Designing a nanobody against an HPt domain-containing protein

The target is an HPt domain-containing protein from Eubacteriales: MQRTDRAAFGISDFYEAVGGDLDEVIDRLEDLDMVKENLLDFSEDTAYAELTENLRKNDSKDAFRAAHTLKGICYTFGIGRLGDSAAAICEELRRGAFPTGEMTERLTKEYDLVIRAIGRLRDGR

The starting nanobody, numbered sequentially along its chain: DVQLQASGGGSVQAGGSLRLSCVASQNIYSLGIWGWYRQVPGSQRERVALISRRVTGYAGSVEGRFTISRDNAKNSIYLQMNNLKPEDSAVYYCRATIGGEYWGQGTQVTVSS

Predicted structure:
């Protein structure tokens, strides 16, 4: 007997990879098929792209709206690390300041992590 | 915070139809899960229907009779209730999970035999 087939990458593996809490997400959202649907669609959401573009343009009002939206989506679906990076940017913008380069680098790194994990979830690998 | 306003309840005879509406105070085209729940006095709220972007789910007791839908342009979700039965009588609540859990005020549905 072969020692293992490579295990499929499922929703539990996704939350482990992004540092989220699957049990909390199930308790709040109640339907794992809908959670998976939303996770797979996450890369199509425009909040991240709008945030980065409006920060580049120094448009603090629209950057704040985008950061707030991204934070909300992340916390809804249990993507707490990316959510925290968006929340930090949201708070800076609420104070009338722009995020530091370190804050935007963190946002990009956390976003890339989530997008890669979504790709694995889509492929099952 | 999201504010939800439910409406469309009323009284109908068994076999009749009603359409419930729930309007959100902010854009609903983003990712999220929306739903309708109902409660009879003295009982727990029970799930009636859920909707996300493309997926819907129904309680067995309403499947085939109720249809949940959404209109992103109007920030609204709907519950079309056909072939109503007295056991469908309840207060109906809409719920949104978008960065938290939000509930609308209820709308009463009363179905007479």
């Amino acid at each position: 007997m072969q020692r293992t087939d490579r295990a499929a990458f499922g929703i539990s593996d996704f939350y482990e990879a992004v540092g989220g809490d699957l049990d909390e997400v199930i308790d709040r959202l109640e339907d794992l098929d809908m959670v998976k649907e939303n996770l797979l669609d996450f890369s199509e959401d425009t909040a991240y792209a709008e945030l980065t573009e409006n920060l580049r343009k120094n448009d603090s009002k629209d950057a704040f709206r985008a950061a707030h939206t991204l934070k909300g989506i992340c916390y809804t679906f249990g993507i707490g690390r990316l959510g925290d990076s968006a929340a930090a940017i949201c708070e800076e913008l609420r104070r009338g300041a722009f995020p530091t380069g370190e804050m935007t680098e963190r946002l990009t790194k956390e976003y890339d992590l989530v997008i890669r994990a979504i790709g694995r979830l889509r492929d099952g690998r | 915070d999201v504010q939800l306003q439910a409406s469309g309840g009323g009284s109908v005879q068994a076999g009749g139809s009603l359409r419930l509406s729930c309007v959100a105070s902010q854009n609903i085209y983003s990712l999220g899960i929306w739903g309708w729940y109902r409660q009879v006095p003295g009982s727990q709220r029970e799930r009636v229907a859920l909707i996300s972007r493309r997926v819907t789910g129904y309680a067995g007791s309403v499947e085939g009779r109720f249809t949940i839908s959404r209109d992103n342009a109007k920030n609204s979700i709907y519950l079309q209730m056909n072939n109503l039965k007295p056991e469908d009588s309840a207060v109906y609540y809409c719920r949104a999970t978008i960065g938290g859990e939000y509930w609308g005020q209820g709308t009463q549905v009363t179905v007479s035999s």

All structures here are computed rather than measured, so every effect on binding is a prediction too.

1. Q: What does Val55Ile, in the binder's CDR2 loop, do to the starting design? A: Computed binding goes up, and this becomes the running best. Valine rests against target Met34 and Glu37; isoleucine keeps both contacts and also reaches target Asp33. Its extra carbon probably helps by covering more of this helical surface.

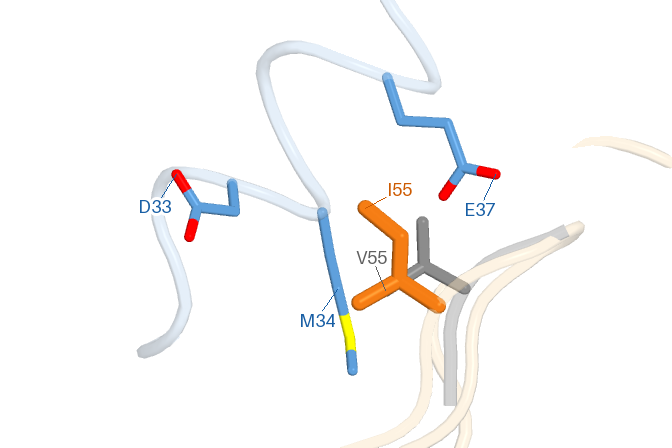
Val55Ile beside target Asp33, Met34 and Glu37, with the old side chain gray, the new one orange and target residues blue. The close-ups each come from a single predicted structure, whose polar contacts are dashed; a bond that most other predictions lack is treated as absent in the text.

2. Q: How does the binder fare with Leu31Phe/Arg53Ser, in CDR1 and CDR2? A: It is a far poorer predicted binder, so the running best stands. Leu31 had nestled among target Asn38, Asp41, Phe42 and Ile73, while Arg53 formed salt bridges with target Asp41 and Glu44. The variant cannot be placed reliably on the target. Crowding by the ring and loss of the positive charge are both plausible causes.

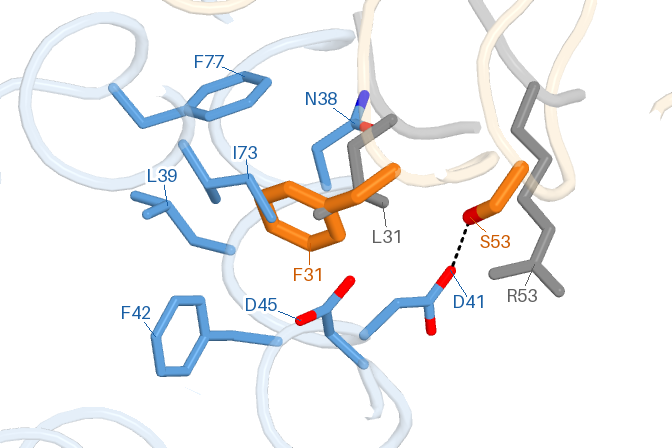
Leu31Phe/Arg53Ser, with target residues including Asn38, Asp41, Phe42 and Ile73.

3. Q: What follows from Gly32Pro/Ile33Val/Ile98Asp, spanning CDR1 and CDR3? A: The set is predicted to stabilize the complex and is carried forward. The binder shifts its pose. Gly32's backbone hydrogen bond to target Asn38 gives way to proline packing against target Gly72, Ile73 and Thr76. Binder position 33 keeps target Leu29 and exchanges Met34 for Thr76 and Phe77, while position 98 only grazes the surface before and after.

Elsewhere, binder Ser52 gains a hydrogen bond to target Asn38 and binder Arg47 a salt bridge to target Asp31, though binder Leu31 leaves target Phe42 and Ile73. Compact nonpolar side chains seem to suit the patch around target Thr76, but no single substitution can take the credit.

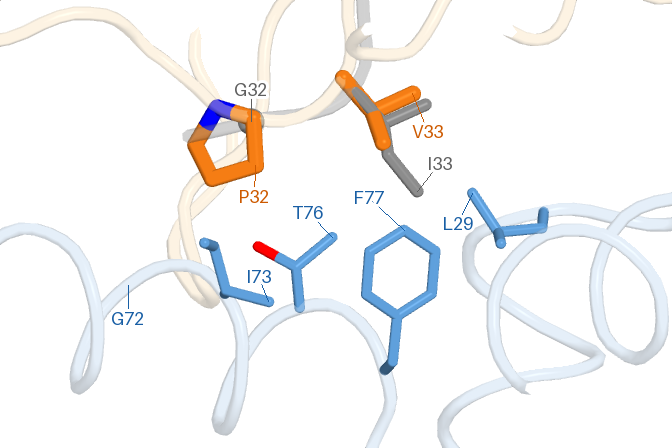
Gly32Pro/Ile33Val near target Leu29, Gly72, Ile73, Thr76 and Phe77, with the old binder laid onto the new pose.

4. Q: What is the effect of Ile28Val/Gly57Ser, in CDR1 and CDR2? A: The pair is expected to enhance affinity and joins the running best. Gly57 hardly reached target Met34, whereas serine lies against it and hydrogen-bonds to target Asp31, although binder Arg47 loses its salt bridge to that aspartate. Binder position 28 has no lasting contact in either form, so the new hydroxyl is the likelier contributor, though it is not tested alone.

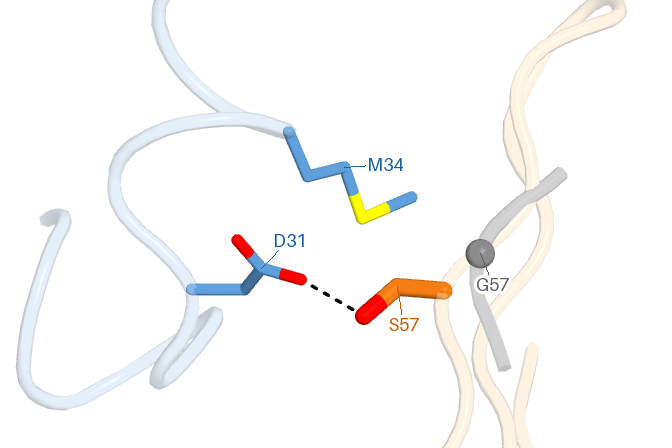
Gly57Ser with target Asp31 and Met34.

5. Q: Where does Ser30Asp/Trp34Leu, both in CDR1, leave the design? A: It is a better predicted binder, and both substitutions stay. Ser30 touched target Thr69; aspartate instead forms a salt bridge with target Arg65. Neither residue at binder position 34 steadily meets the target. Binder Arg47 regains target Asp31 and hydrogen-bonds to the backbone of target Glu30, while binder Arg53 loses its bridge to target Asp41. Better charge pairing may explain the gain, although an indirect effect of Leu34 is possible.

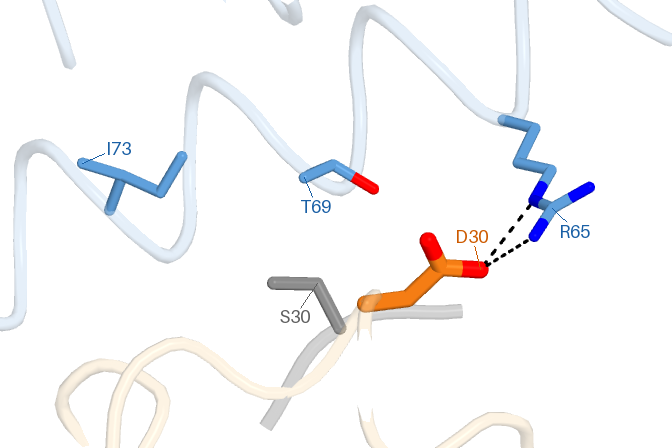
Ser30Asp with target Arg65, Thr69 and Ile73.

6. Q: What happens with Leu50Phe/Ser52Trp in CDR2? A: Computed binding goes down sharply, and the pair is dropped. Leu50 had leaned on target Met34, and Ser52 had hydrogen-bonded to target Asn38. No trustworthy arrangement emerges for the variant, so its contacts are unknown. Two aromatic rings may simply need more room than this part of the interface offers.

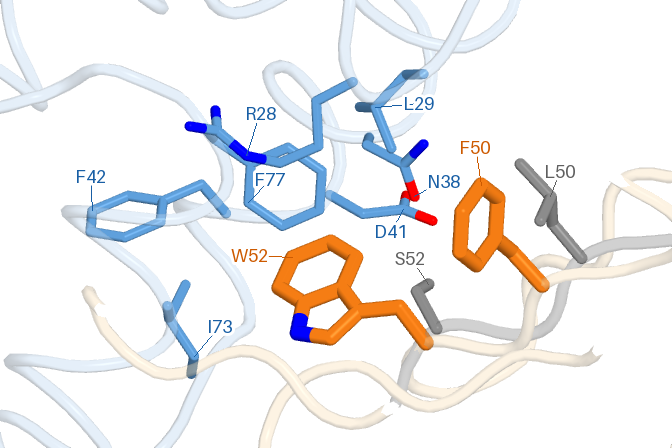
Leu50Phe/Ser52Trp, with target residues including Leu29, Asn38, Phe42 and Phe77.

7. Q: How does Arg53Pro, alone in CDR2, compare with the running best? A: It is predicted to destabilize the complex greatly and is not kept. By this stage Arg53 forms a salt bridge with target Asp45 and lies along target Ile73, whereas proline holds no consistent contact. A long, positive side chain appears valuable beside this acidic stretch, though proline may also distort the loop.

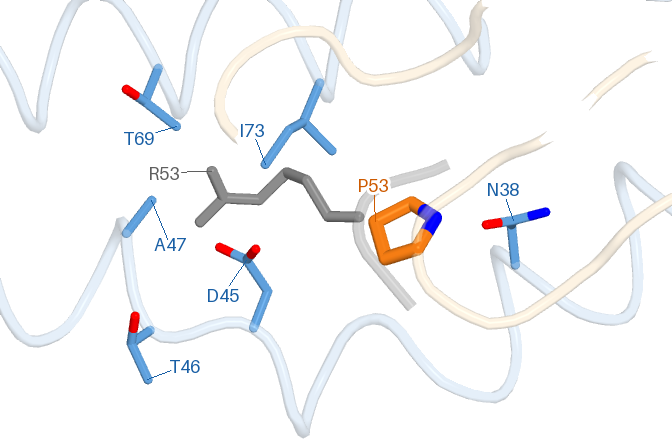
Arg53Pro, with target residues including Asn38, Asp45 and Ile73.

8. Q: What does Ile55Thr do in CDR2? A: It is expected to reduce affinity, so isoleucine remains. In the running best, Ile55 covers target Glu37, Asn38 and Asp41. Threonine replaces that packing with a hydrogen bond to target Asn38. The polar bond, which must compete with water, apparently does not repay the nonpolar coverage lost.

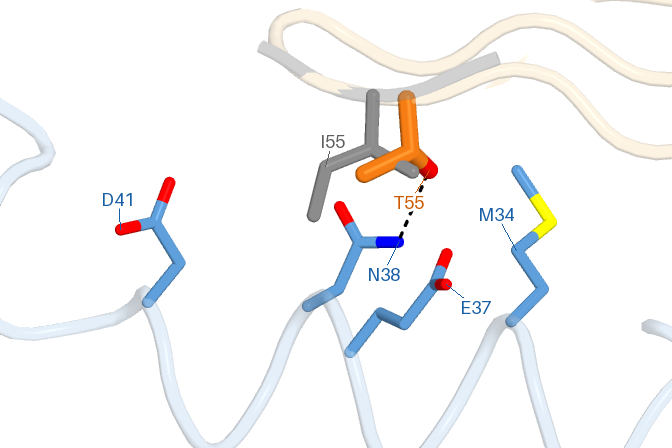
Ile55Thr with target Met34, Glu37, Asn38 and Asp41.

9. Q: What comes of Arg54Lys/Thr97Gly, in CDR2 and CDR3? A: The pair is predicted to be very harmful and is set aside. Lysine preserves arginine's salt bridge to target Asp41 and turns packing on target Glu44 into another bridge. Thr97's contact with target Arg28 is replaced by a glycine backbone hydrogen bond to target Thr76. Binder Arg95 now sits close to the like charge of target Arg28, and binder Arg53 leaves target Ile73. Repulsion, lost packing or a looser CDR3 could each outweigh the new bonds.

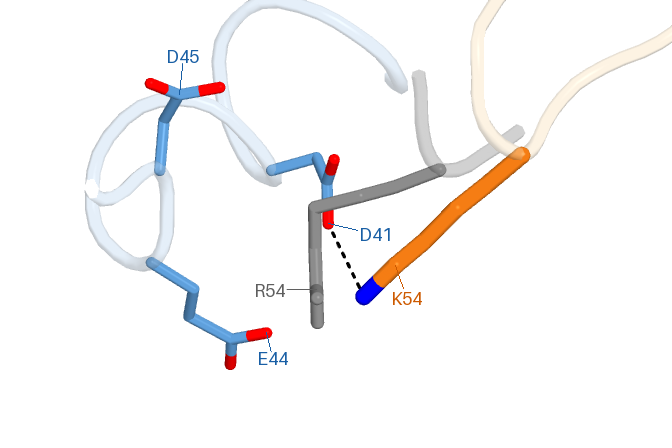
Arg54Lys with target Asp41, Glu44 and Asp45.

10. Q: How does the complex respond to Pro32Gln/Ser52Val, in CDR1 and CDR2? A: Computed binding falls steeply, leaving the running best unchanged. Glutamine retains proline's contacts with target Gly72 and Thr76 but misses Ile73. Valine meets target Met34 and Phe77 but lacks the hydroxyl that bonded to target Asn38. Binder Val33 also loses target Thr76 and Phe77, suggesting that the pair disturbs the fit of its neighbours.

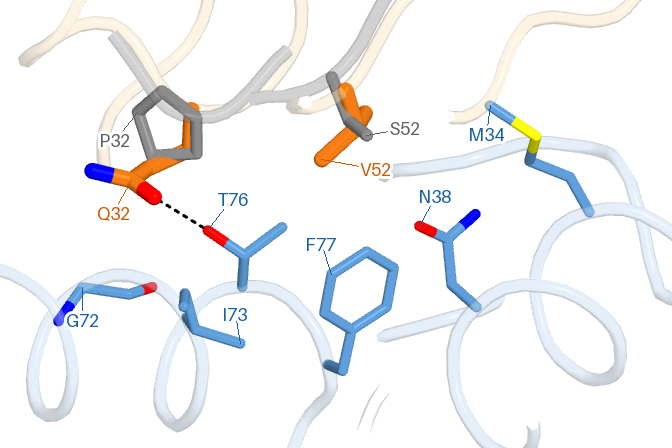
Pro32Gln/Ser52Val near target Met34, Asn38, Ile73 and Phe77, with the old binder laid onto the new pose.

11. Q: What about Pro32Arg/Leu50Trp, in the same two loops? A: This is a much poorer predicted binder, and neither substitution is retained. Pro32 had fitted against target Gly72, Ile73 and Thr76, and Leu50 against target Met34. The variant has no dependable placement from which to read contacts. Both replacements are considerably larger, so crowding is a reasonable guess.

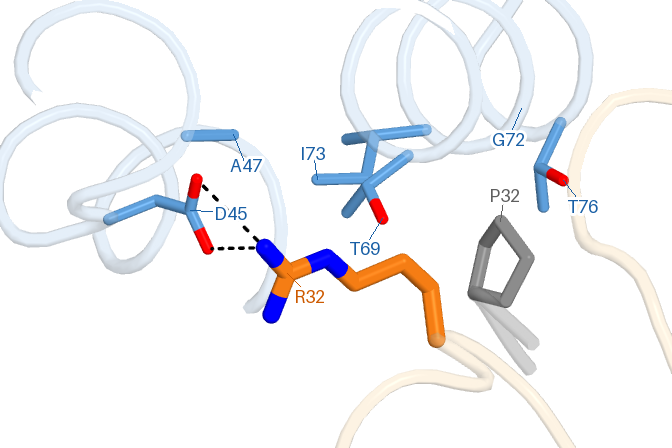
Pro32Arg, with target residues including Asp45, Gly72, Ile73 and Thr76.

12. Q: What results from Asn27Asp/Ser57His/Asp98Gln, one in each CDR? A: Together they are expected to reduce affinity greatly, and they are discarded. Asp27 turns a glancing contact with target Arg65 into a salt bridge. His57 gives up serine's hydrogen bond to target Asp31 for one to Glu37, while binder position 98 stays marginal. Binder Gly99 also loses its backbone hydrogen bond to target Thr76. The bonds lost may matter more than those gained.

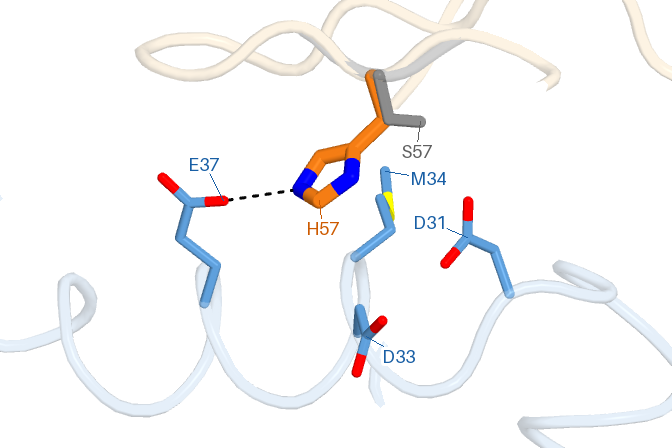
Ser57His with target Asp31, Asp33, Met34 and Glu37.

13. Q: How does Arg54Trp/Ile55Tyr/Gly99Gln, across CDR2 and CDR3, turn out? A: It is predicted to destabilize the complex severely, so the running best holds. Tryptophan lies against target Asn38, Asp41 and Asp45 but cannot reproduce arginine's salt bridge to Asp41. Tyrosine keeps target Glu37 and trades Asn38 and Asp41 for Asp33 and Met34. Gln99 touches target Lys71 and Tyr75 in place of the backbone bond to Thr76. Added bulk seems a poor exchange for those polar interactions.

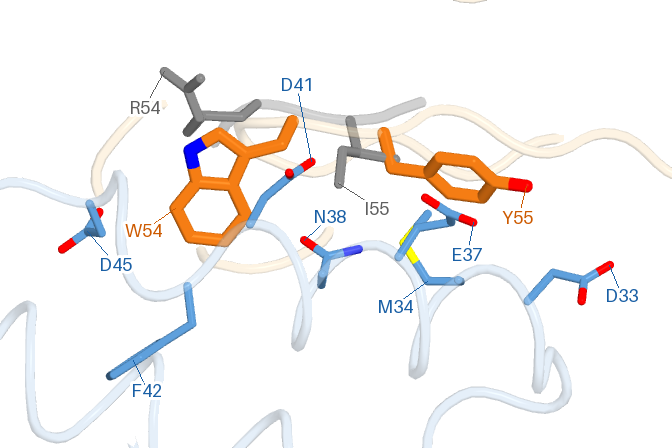
Arg54Trp/Ile55Tyr, with target residues including Met34, Glu37, Asp41 and Asp45.

14. Q: What does Pro32Thr/Ser52Asn/Asp98Asn do across the three CDRs? A: Computed binding goes far down, and the set is left behind. The pose shifts, with Thr32 touching target Thr69 and Gly72 but missing Ile73 and Thr76. Asn52 only brushes target Asn38, where serine made a hydrogen bond. Asn98 gains a bond to target His68 that aspartate lacked, but this apparently cannot offset the disruption at the centre of the interface.

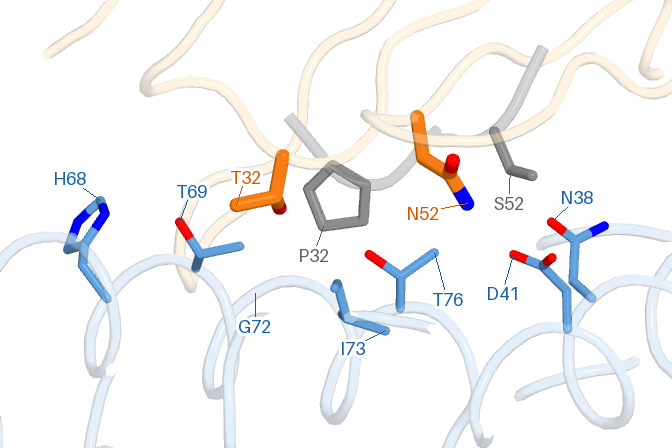
Pro32Thr/Ser52Asn, with target residues including Asn38, Thr69, Gly72 and Ile73.

15. Q: What is the outcome of Arg95Gln/Asp98Asn in CDR3? A: The pair is predicted to be strongly harmful and is not adopted. Arg95 had hydrogen-bonded to the backbone of target Arg28, while the shorter glutamine finds no steady partner. Binder position 98 still only skims the surface. Binder Pro32 also loses target Gly72, and binder Val33 loses target Thr76. Arg95 may be an anchor, although removing the charge of Asp98 could matter too.

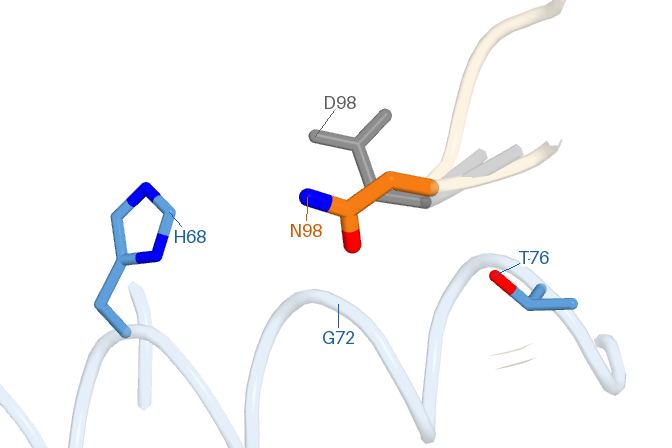
Asp98Asn with target His68, Gly72 and Thr76.

16. Q: How does the design do with Asp30Tyr/Ser57His, in CDR1 and CDR2? A: It is a poorer predicted binder, and the running best stays. Tyrosine rests on target Arg65 and His68 but forfeits aspartate's salt bridge to Arg65. Histidine again bonds to target Glu37 in place of Asp31. Either exchange could account for the decline.

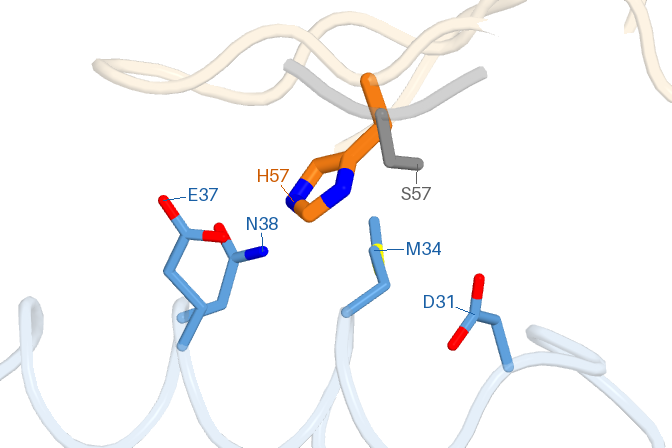
Ser57His with target Asp31, Met34, Glu37 and Asn38.

The overall best is the design from trial 5, a far better predicted binder than the start, with a confidently modelled interface. It carries Ile28Val/Ser30Asp/Gly32Pro/Ile33Val/Trp34Leu/Val55Ile/Gly57Ser/Ile98Asp.

Its sequence is: DVQLQASGGGSVQAGGSLRLSCVASQNVYDLPVLGWYRQVPGSQRERVALISRRITSYAGSVEGRFTISRDNAKNSIYLQMNNLKPEDSAVYYCRATDGGEYWGQGTQVTVSS

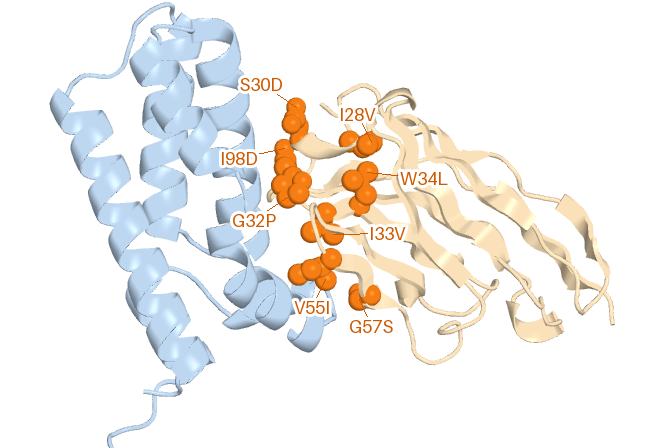
The whole final complex, with the target pale blue, the binder pale orange and side chains that differ from the start as orange spheres.

For this target, the predictions favor compact nonpolar packing surrounded by matched charges. Binder Pro32 and Val33 cover the patch formed by target Leu29, Met34, Gly72, Ile73, Thr76 and Phe77. Binder Leu50 adds aliphatic contact with target Met34, and at binder position 55 isoleucine is preferred to valine or threonine in single substitutions.

Around that core, the favored design sets binder Arg53 and Arg54 against target Asp41, Glu44 and Asp45, framework Arg47 against target Asp31, and binder Asp30 against target Arg65. Small serines at binder positions 52 and 57 hydrogen-bond to target Asn38 and Asp31, respectively. In CDR3, Arg95 and Thr97 engage target Arg28, and the backbone of Gly99 bonds to target Thr76.

The predictions disfavor larger residues at binder positions 32, 50, 52 and 57, replacing binder Arg53, and trading salt bridges for aromatic packing. Most of these lessons come from combined substitutions, so the evidence is most direct for a long, positive side chain at binder position 53 and a nonpolar isoleucine at 55.